The target is the DNA repair ATPase RecN from Bacillaceae, possibly just one domain of it.

Target sequence: MSTKSDLIYEQLRSLYYQVTSFYNELNKYQSQYDKQISEIYHELERVELNHVNAYEYALKLQDVLRKRRVVKDELARLQPVRNYVNETFNELQKQIDRVISKSNEIRKSLNVTLSISEVLKASE

Starting nanobody, numbered sequentially like the target: QVQLVESGGGLVQAGGSLRLSCAASGSTFGFLSDGWYRQAPGKQRELVATIGSLGLREYADSVKGRFTISRDNAKNTVYLQMNSLKPEDTAVYYCRHEKAGFYGVEDYWGQGTQVTVSS

A model of the two together, with the target as the first chain:
């Protein structure tokens, strides 16, 4: 039986997993752009430049560099939240588990089956 | 309760195309990773395609260039467009949804839809 506190705990847990997912995806995007830049550099070592293809290479490189910059900026913005979550979440989870375990023991020993919603409606 | 309903499977000739759909209720696609797996008779279930929360798509080597995963957030539906189908693509295809649960990441699976590719 879900309580209102269980919903909050689920939301906290989901934030932890989403931050990790975002971080991993952004690193993969950055790696993809790094590969594209490397490919452009290797082409430039090989080709005979003229005023037409030089302009085309410059535009191509500029586009990838700007996209890469946006990804790097987003990683930097995410980093404080990732650090906080990684450092603190396990201890918070242990405290929540302890409270839930004690709550379950007390409810069982006292035969308490009322939900918080039932109690609060009765006090209206 | 999370429910995933696949559709779009069937019998098709080699070289043909099919589009699979997976509609979710009780949970929303796109919060973590969602995707498609397949299982041929006598084989282990294998990854086909995934789509992450930021839209990063990843594919098994055997389907790259032929299959495309996509997600429609408004319809809460994930798709797999399968082109240039081969007999070795014959399998039951399963939709997979990751949901963040209290004790970790929970995996939810559809019932599966049969795809049969004849030569």
């Amino acid at each position: 039986m879900s309580t209102k506190s269980d919903l909050i705990y689920e939301q906290l847990r989901s934030l932890y997993y989403q931050v990790t997912s975002f971080y991993n995806e952004l690193n993969k995007y950055q790696s993809q752009y790094d590969k594209q830049i490397s490919e452009i550099y290797h082409e430039l070592e090989r080709v005979e430049l003229n005023h037409v293809n030089a302009y085309e290479y410059a535009l191509k490189l500029q586009d990838v560099l700007r996209k890469r910059r946006v990804v790097k900026d987003e990683l930097a913005r995410l980093q404080p939240v990732r650090n906080y979550v990684n450092e603190t979440f396990n201890e918070l989870q242990k405290q929540i588990d302890r409270v839930i375990s004690k709550s379950n023991e007390i409810r069982k020993s006292l035969n308490v089956t009322l939900s918080i919603s039932e109690v609060l409606k009765a006090s209206e | 309760q999370v429910q995933l309903v696949e559709s779009g499977g069937g019998l098709v000739q080699a070289g043909g195309s099919l589009r699979l759909s997976c509609a979710a209720s009780g949970s929303t696609f796109g919060f973590l990773s969602d995707g498609w797996y397949r299982q041929a008779p006598g084989k282990q279930r294998e990854l086909v395609a995934t789509i992450g929360s930021l839209g990063l798509r990843e594919y098994a080597d055997s389907v790259k260039g032929r299959f495309t995963i996509s997600r429609d957030n408004a319809k809460n539906t994930v798709y797999l467009q399968m082109n240039s189908l081969k007999p070795e693509d014959t399998a039951v295809y399963y939709c997979r949804h990751e949901k963040a649960g209290f004790y970790g990441v929970e995996d939810y699976w559809g019932q599966g839809t049969q795809v049969t590719v004849s030569s």

Every structure and binding effect here is a computational prediction, not a measurement.

The first mutant changes the binder's leucine 54 to isoleucine, in CDR2. The starting design has no reliable pose, so Leu54 has no known partners. With isoleucine in place, the binder is predicted to underperform the start. It still has no dependable pose to explain why, and the edit is dropped.

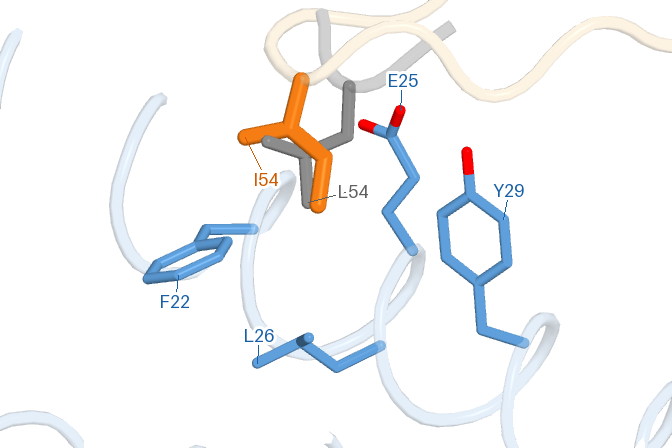
Leucine 54 to isoleucine near target Phe22, Glu25, Leu26 and Tyr29, with the old side chain gray, the new one orange and target residues blue. Here and below, any dashes link polar atoms that lie close in one sampled model; the text goes by what most predictions agree on, which may be fewer bonds.

Next is leucine 56 to tryptophan, another CDR2 position with no assignable contacts. When this is modeled, the complex is stabilized, and the mutant becomes the working design. A pose emerges, with Trp56 lying against the target's Glu25, Lys28, Tyr29 and Gln32 and making a backbone hydrogen bond with Tyr29. The broad indole probably anchors the loop by covering the tyrosine ring and the aliphatic stems of its helical neighbors.

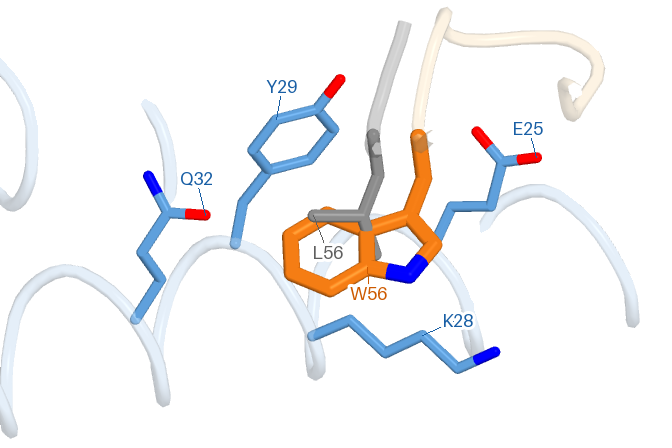
Leucine 56 to tryptophan beside target Glu25, Lys28, Tyr29 and Gln32.

Now take leucine 54 to phenylalanine. In the working design, Leu54 nestles against target Phe22, Glu25 and Leu26, with backbone hydrogen bonds to Glu25 and Tyr29. This variant's predicted binding falls far below the working design's. The pose becomes uncertain, perhaps because a rigid ring is too bulky for this hydrophobic spot.

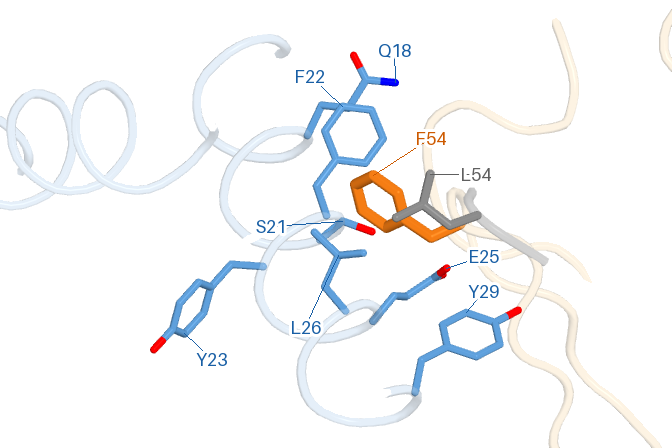
Leucine 54 to phenylalanine, overlaid on the earlier pose near target Phe22, Glu25, Leu26 and Tyr29.

Tryptophan 56 to glutamate replaces the ring covering the target's Glu25, Lys28, Tyr29 and Gln32. With glutamate there, the binder is predicted to underperform badly, and no clear pose remains. Glutamate could in principle pair with Lys28, but it offers little packing surface and brings negative charge close to Glu25.

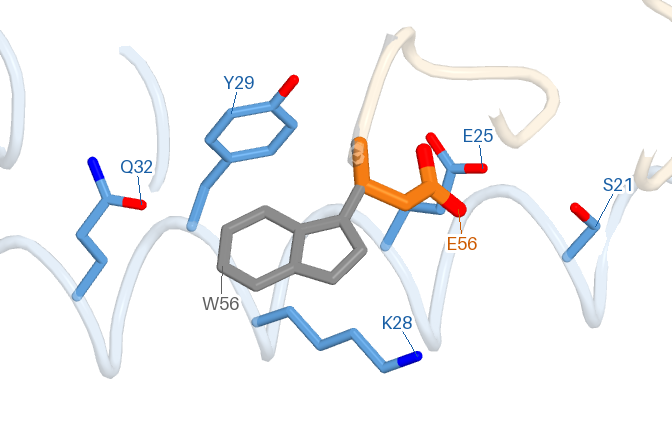
Tryptophan 56 to glutamate, overlaid on the earlier pose near target Glu25, Lys28, Tyr29 and Gln32.

The next mutant combines serine 53 to lysine, glycine 55 to aspartate and, in CDR3, phenylalanine 102 to leucine. Ser53 touches target Phe22 and has a backbone hydrogen bond with Glu25, while Gly55 has one with Tyr29. Phe102 rests on target Asp6, Tyr9 and Ile100, with a backbone bond to Glu10. Modeled together, the edits destabilize the complex. No trustworthy pose survives, and the loss can't be pinned on any one of them.

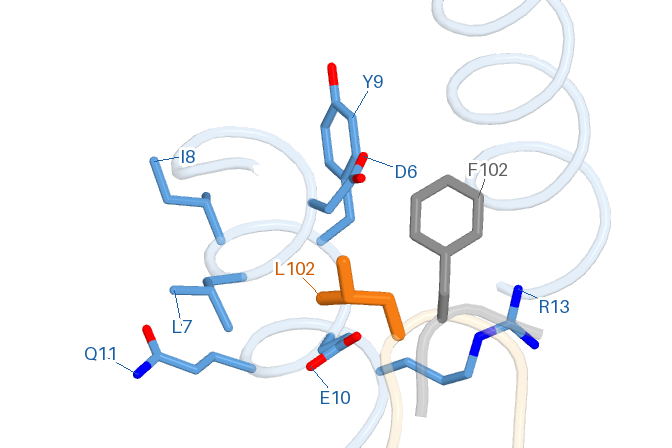
Phenylalanine 102 to leucine, overlaid on the earlier pose near target Asp6, Tyr9, Glu10 and Arg13.

Another combination is serine 53 to methionine, tryptophan 56 to leucine and phenylalanine 102 to leucine. The old residues sit by target Phe22, Tyr29 and Tyr9, respectively. Predicted binding parallels the working design, which stays unchanged. Met53 keeps the Glu25 backbone bond but misses Phe22, and Leu56 covers Glu25, Lys28 and Tyr29 without reaching Gln32. Leu102 packs much as phenylalanine did, with its backbone bond moving to Arg13. Gains and losses may be canceling.

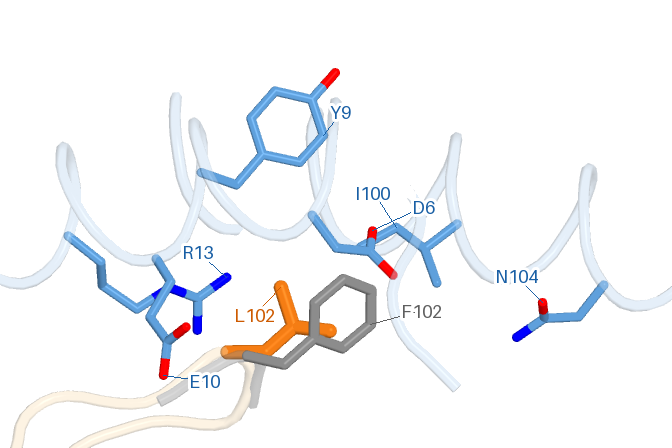
Phenylalanine 102 to leucine among target Asp6, Tyr9, Glu10, Arg13 and Ile100.

Serine 53 to proline puts a ring where serine touches target Phe22 and bonds with Glu25. With proline in place, the binder is predicted to roughly match the working design, and serine stays. Pro53 only grazes the target's Ser21 and Glu25, and binder Phe31 loses contact with target Ser14. Serine's contacts apparently contribute little, or proline's rigidity makes up for them.

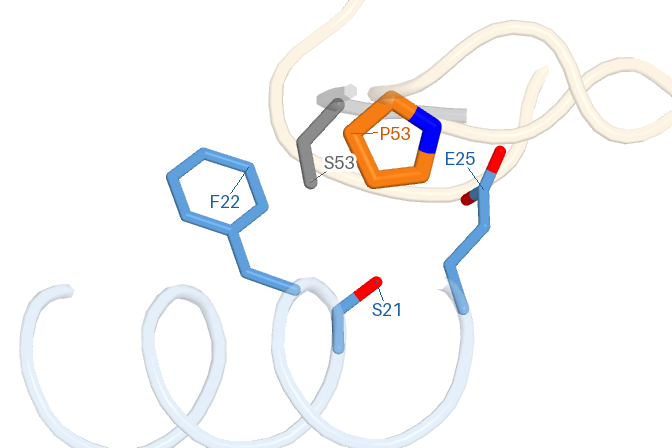
Serine 53 to proline near target Ser21, Phe22 and Glu25.

Glycine 101 to alanine adds a methyl group in CDR3, where glycine lightly brushes target Glu10 and Arg13. In the model, the complex is destabilized and the pose is no longer well defined. The loop may need a backbone shape that glycine adopts easily, or may simply lack room for a side chain.

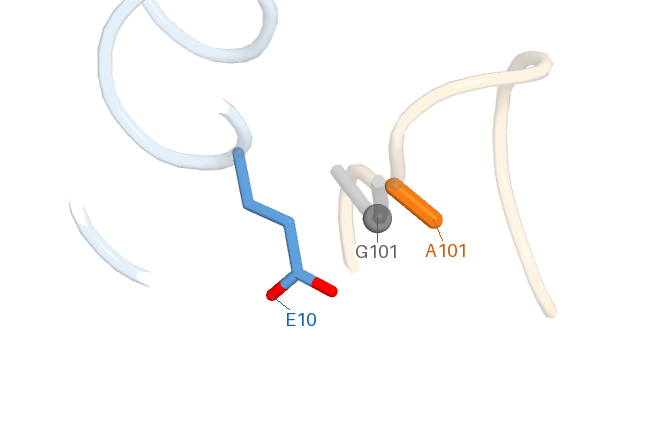
Glycine 101 to alanine near target Glu10.

Tryptophan 56 to arginine revisits the residue spanning the target's Glu25 to Gln32 patch. This variant's binding is predicted to trail the working design by a wide margin, with no reliable pose. Arginine is long and could pair with Glu25, but it is flexible and would sit near Lys28. Neither charge seems to replace hydrophobic surface here.

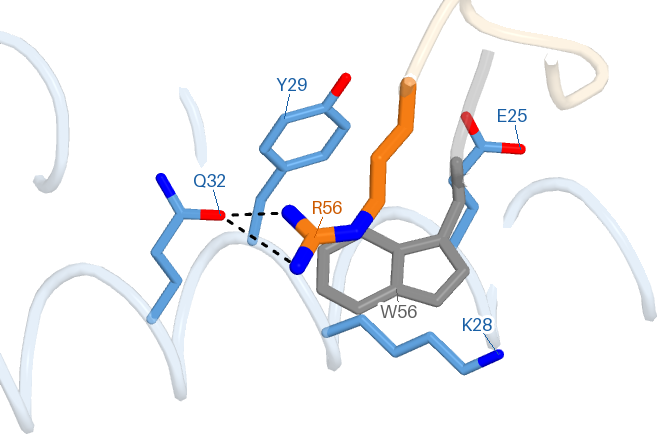
Tryptophan 56 to arginine beside target Glu25, Lys28, Tyr29 and Gln32.

Then come serine 53 to proline, leucine 54 to glutamine and glycine 55 to glutamate together. This stretch normally meets target Phe22, Glu25, Leu26 and Tyr29. With all of them in place, the binder is predicted to do far worse, and its pose is unresolved. Proline alone was neutral, so suspicion falls on a polar glutamine in a greasy site or a glutamate near Glu25, though neither is tested separately.

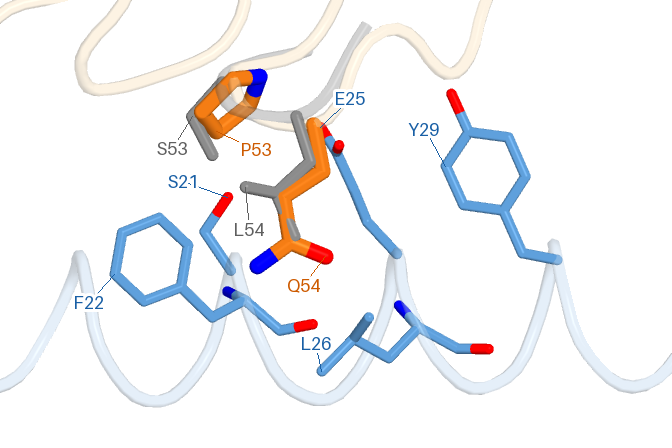
Leucine 54 to glutamine and serine 53 to proline, overlaid on the earlier pose near target Ser21, Phe22, Glu25, Leu26 and Tyr29.

Tryptophan 56 to serine swaps the ring on target Tyr29 and its neighbors for a small hydroxyl side chain. Modeling shows a strongly destabilized complex with no convincing pose. Serine is uncharged, so lost packing is a plausible common thread with the glutamate and arginine mutants.

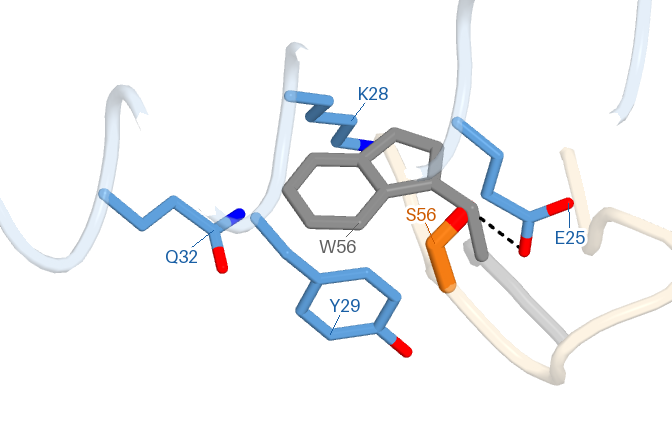
Tryptophan 56 to serine beside target Glu25, Lys28, Tyr29 and Gln32.

Serine 53 to methionine now appears alone, at the position touching target Phe22 and bonding with Glu25. Its predicted binding outperforms the working design, so Met53 is carried forward. It keeps those same partners, and a longer, nonpolar side chain probably fits the phenylalanine ring better. The contacts don't fully explain the gain, since binder Phe31 loses its hold on target Ser14 and its backbone bond to Gln18, and binder Lys99 loses a salt bridge with target Glu10.

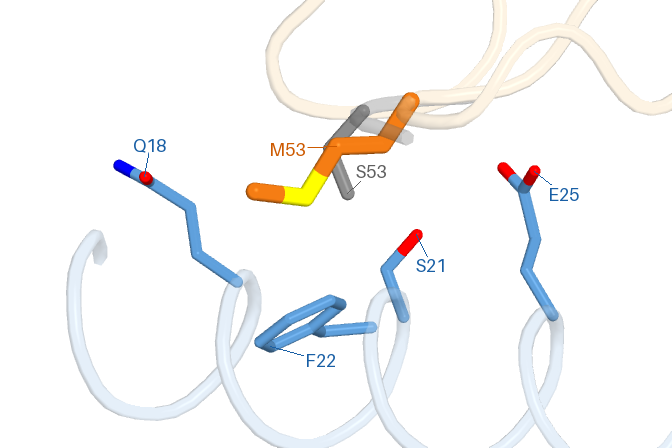
Serine 53 to methionine near target Gln18, Ser21, Phe22 and Glu25.

Leucine 54 to isoleucine returns, now with Met53 and Trp56 on either side and leucine seated on target Phe22, Glu25 and Leu26. With isoleucine in place, the binder is predicted to outperform the working design, and the edit is kept. Ile54 retains leucine's packing and backbone bonds and also presses against Tyr29. The same edit hurt in the starting design, so its branched shape seems to pay off only once the neighbors settle the loop.

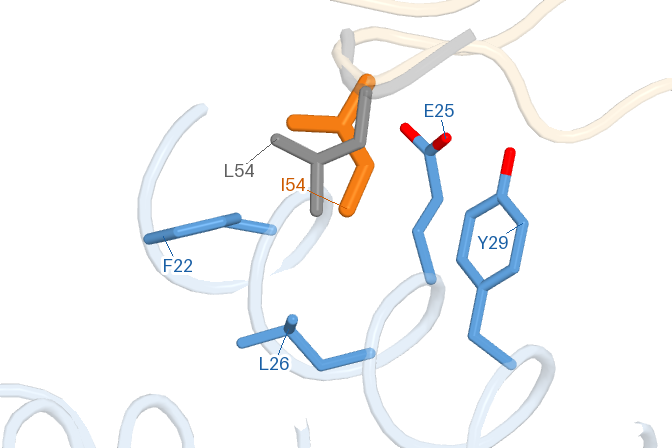
Leucine 54 to isoleucine among target Phe22, Glu25, Leu26 and Tyr29.

The following mutant joins phenylalanine 31 to tyrosine, in CDR1, with glycine 55 to aspartate and phenylalanine 102 to leucine. Phe31 leans on target Gln18, and Gly55 has backbone bonds with Glu25 and Tyr29. Phe102 currently contacts target Asp6, Tyr9, Ile96 and Ile100, with a backbone bond to Arg13. When the set is modeled, the complex is stabilized, giving a new working design.

Tyr31 stays on Gln18, and Asp55 keeps only the Tyr29 bond. Leu102 trades Tyr9 and Ile96 for Glu10, while binder Tyr103 gains contact with target Ile100. No edit can take the credit alone. Still, Asp55 and Leu102 were also in the unfavorable Lys53 mutant, which suggests that the lysine or the older background was the problem there.

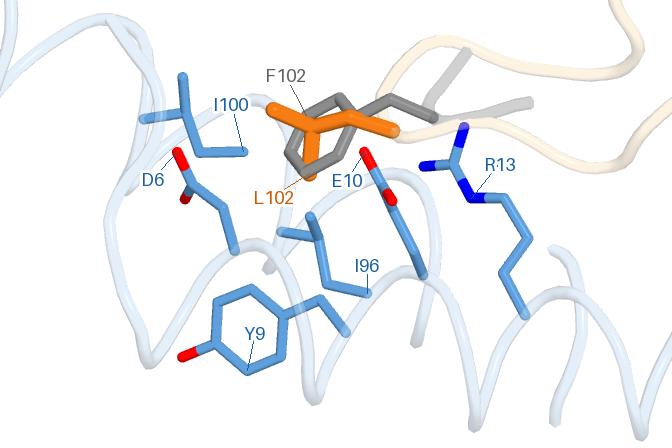
Phenylalanine 102 to leucine among target Asp6, Tyr9, Glu10, Arg13, Ile96 and Ile100.

Now consider tyrosine 31 to phenylalanine, methionine 53 to alanine and tryptophan 56 to leucine. Tyr31 touches target Gln18, Met53 now lies on both Gln18 and Phe22, and Trp56 covers its usual patch. The variant's predicted binding is far poorer than the working design's. Phe31 still meets Gln18, but Ala53 loses methionine's packing and Leu56 falls short of Gln32. Shrinking both CDR2 side chains is the likely cost, although the edits aren't separated.

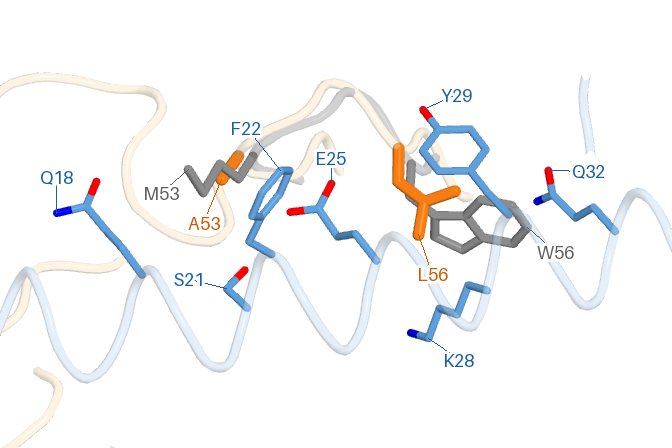
Tryptophan 56 to leucine and methionine 53 to alanine near target Gln18, Phe22, Glu25, Lys28, Tyr29 and Gln32.

Serine 33 to glycine alters a CDR1 residue with no persistent target contact. With glycine in place, the binder is predicted to match the working design, so serine stays. Glycine makes no lasting contact either, which fits a position outside the interface.

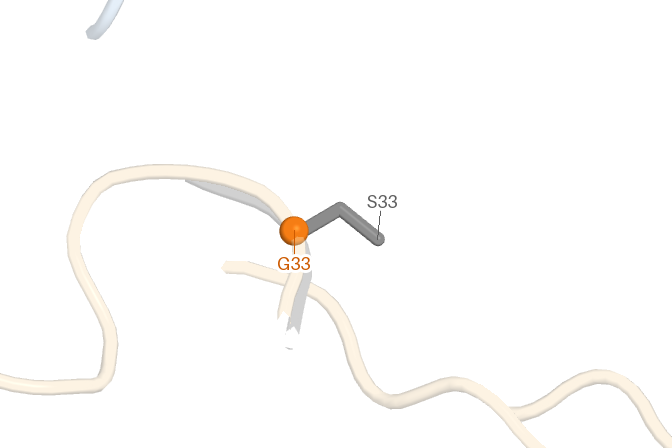
Serine 33 to glycine, with no target residue close enough to draw.

Methionine 53 to proline replaces the side chain lying on target Gln18 and Phe22. The modeled complex is destabilized. Pro53 contacts Ser21 and Glu25 instead, and the backbone bond with Glu25 passes to binder Gly52. Proline could stand in for serine earlier, but it apparently can't supply methionine's reach to Phe22.

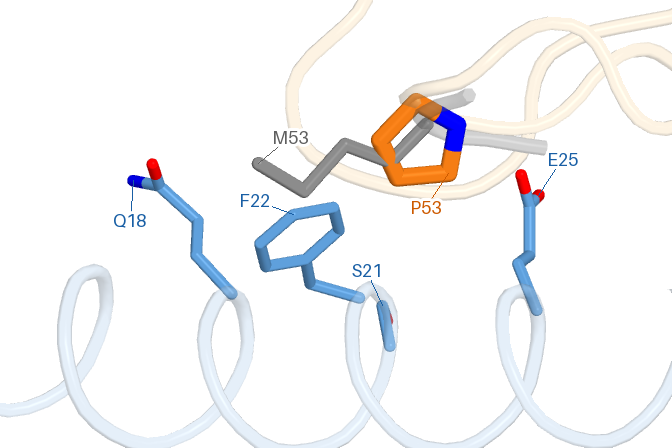
Methionine 53 to proline near target Gln18, Ser21, Phe22 and Glu25.

Glutamate 58 to leucine changes a CDR2 residue that forms a salt bridge with target Lys28. This variant's binding is predicted to underperform the working design. Leu58 finds no stable partner, and binder Tyr103 loses target Ile100, although binder Asp55 gains a backbone bond with Glu25. The charge pair is probably useful, and leucine offers nothing in its place.

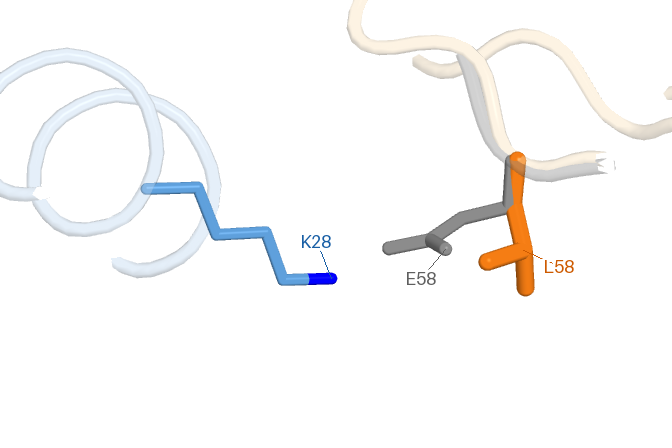
Glutamate 58 to leucine near target Lys28.

The best design overall therefore carries Tyr31, Met53, Ile54, Asp55, Trp56 and Leu102. It is predicted to bind far better than the start, with moderate confidence in the modeled interface.

Final sequence: QVQLVESGGGLVQAGGSLRLSCAASGSTFGYLSDGWYRQAPGKQRELVATIGMIDWREYADSVKGRFTISRDNAKNTVYLQMNSLKPEDTAVYYCRHEKAGLYGVEDYWGQGTQVTVSS

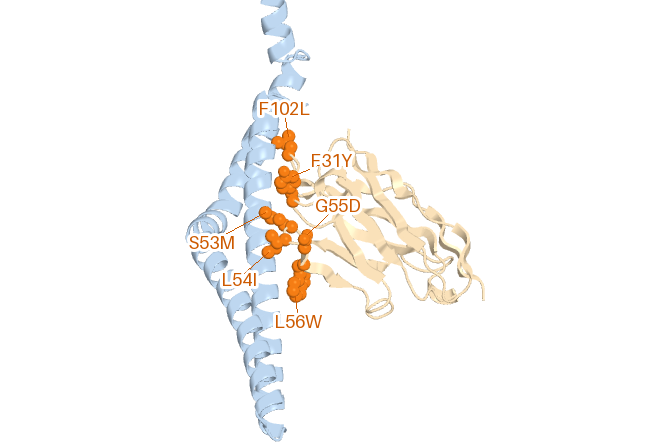
The whole final complex, with the target pale blue, the binder pale orange and side chains that differ from the start as orange spheres.

For this target, the predictions favor a hydrophobic CDR2 laid along the helix from Gln18 to Gln32, with backbone hydrogen bonds to Glu25 and Tyr29. That means a large aromatic at binder position 56, a long nonpolar side chain at 53 reaching target Phe22, and a branched aliphatic at 54, where isoleucine is preferred once Met53 and Trp56 are present. An acid at 58 pairs with target Lys28, and aspartate is accommodated at 55.

The other loops extend the interface. In CDR1, an aromatic at 31 meets target Gln18 and Leu32 meets target Tyr17. In CDR3, Ala100 and Val105 also lie on Tyr17, Gly101 bonds with target Arg13, and a hydrophobic residue at 102 joins Tyr103 on target Ile100.

The predictions argue against charged or small polar residues at 56, phenylalanine at 54, shortening Met53, adding even a methyl at 101 and giving up the salt bridge at 58. They also favor retesting a conservative edit once its neighbors have changed.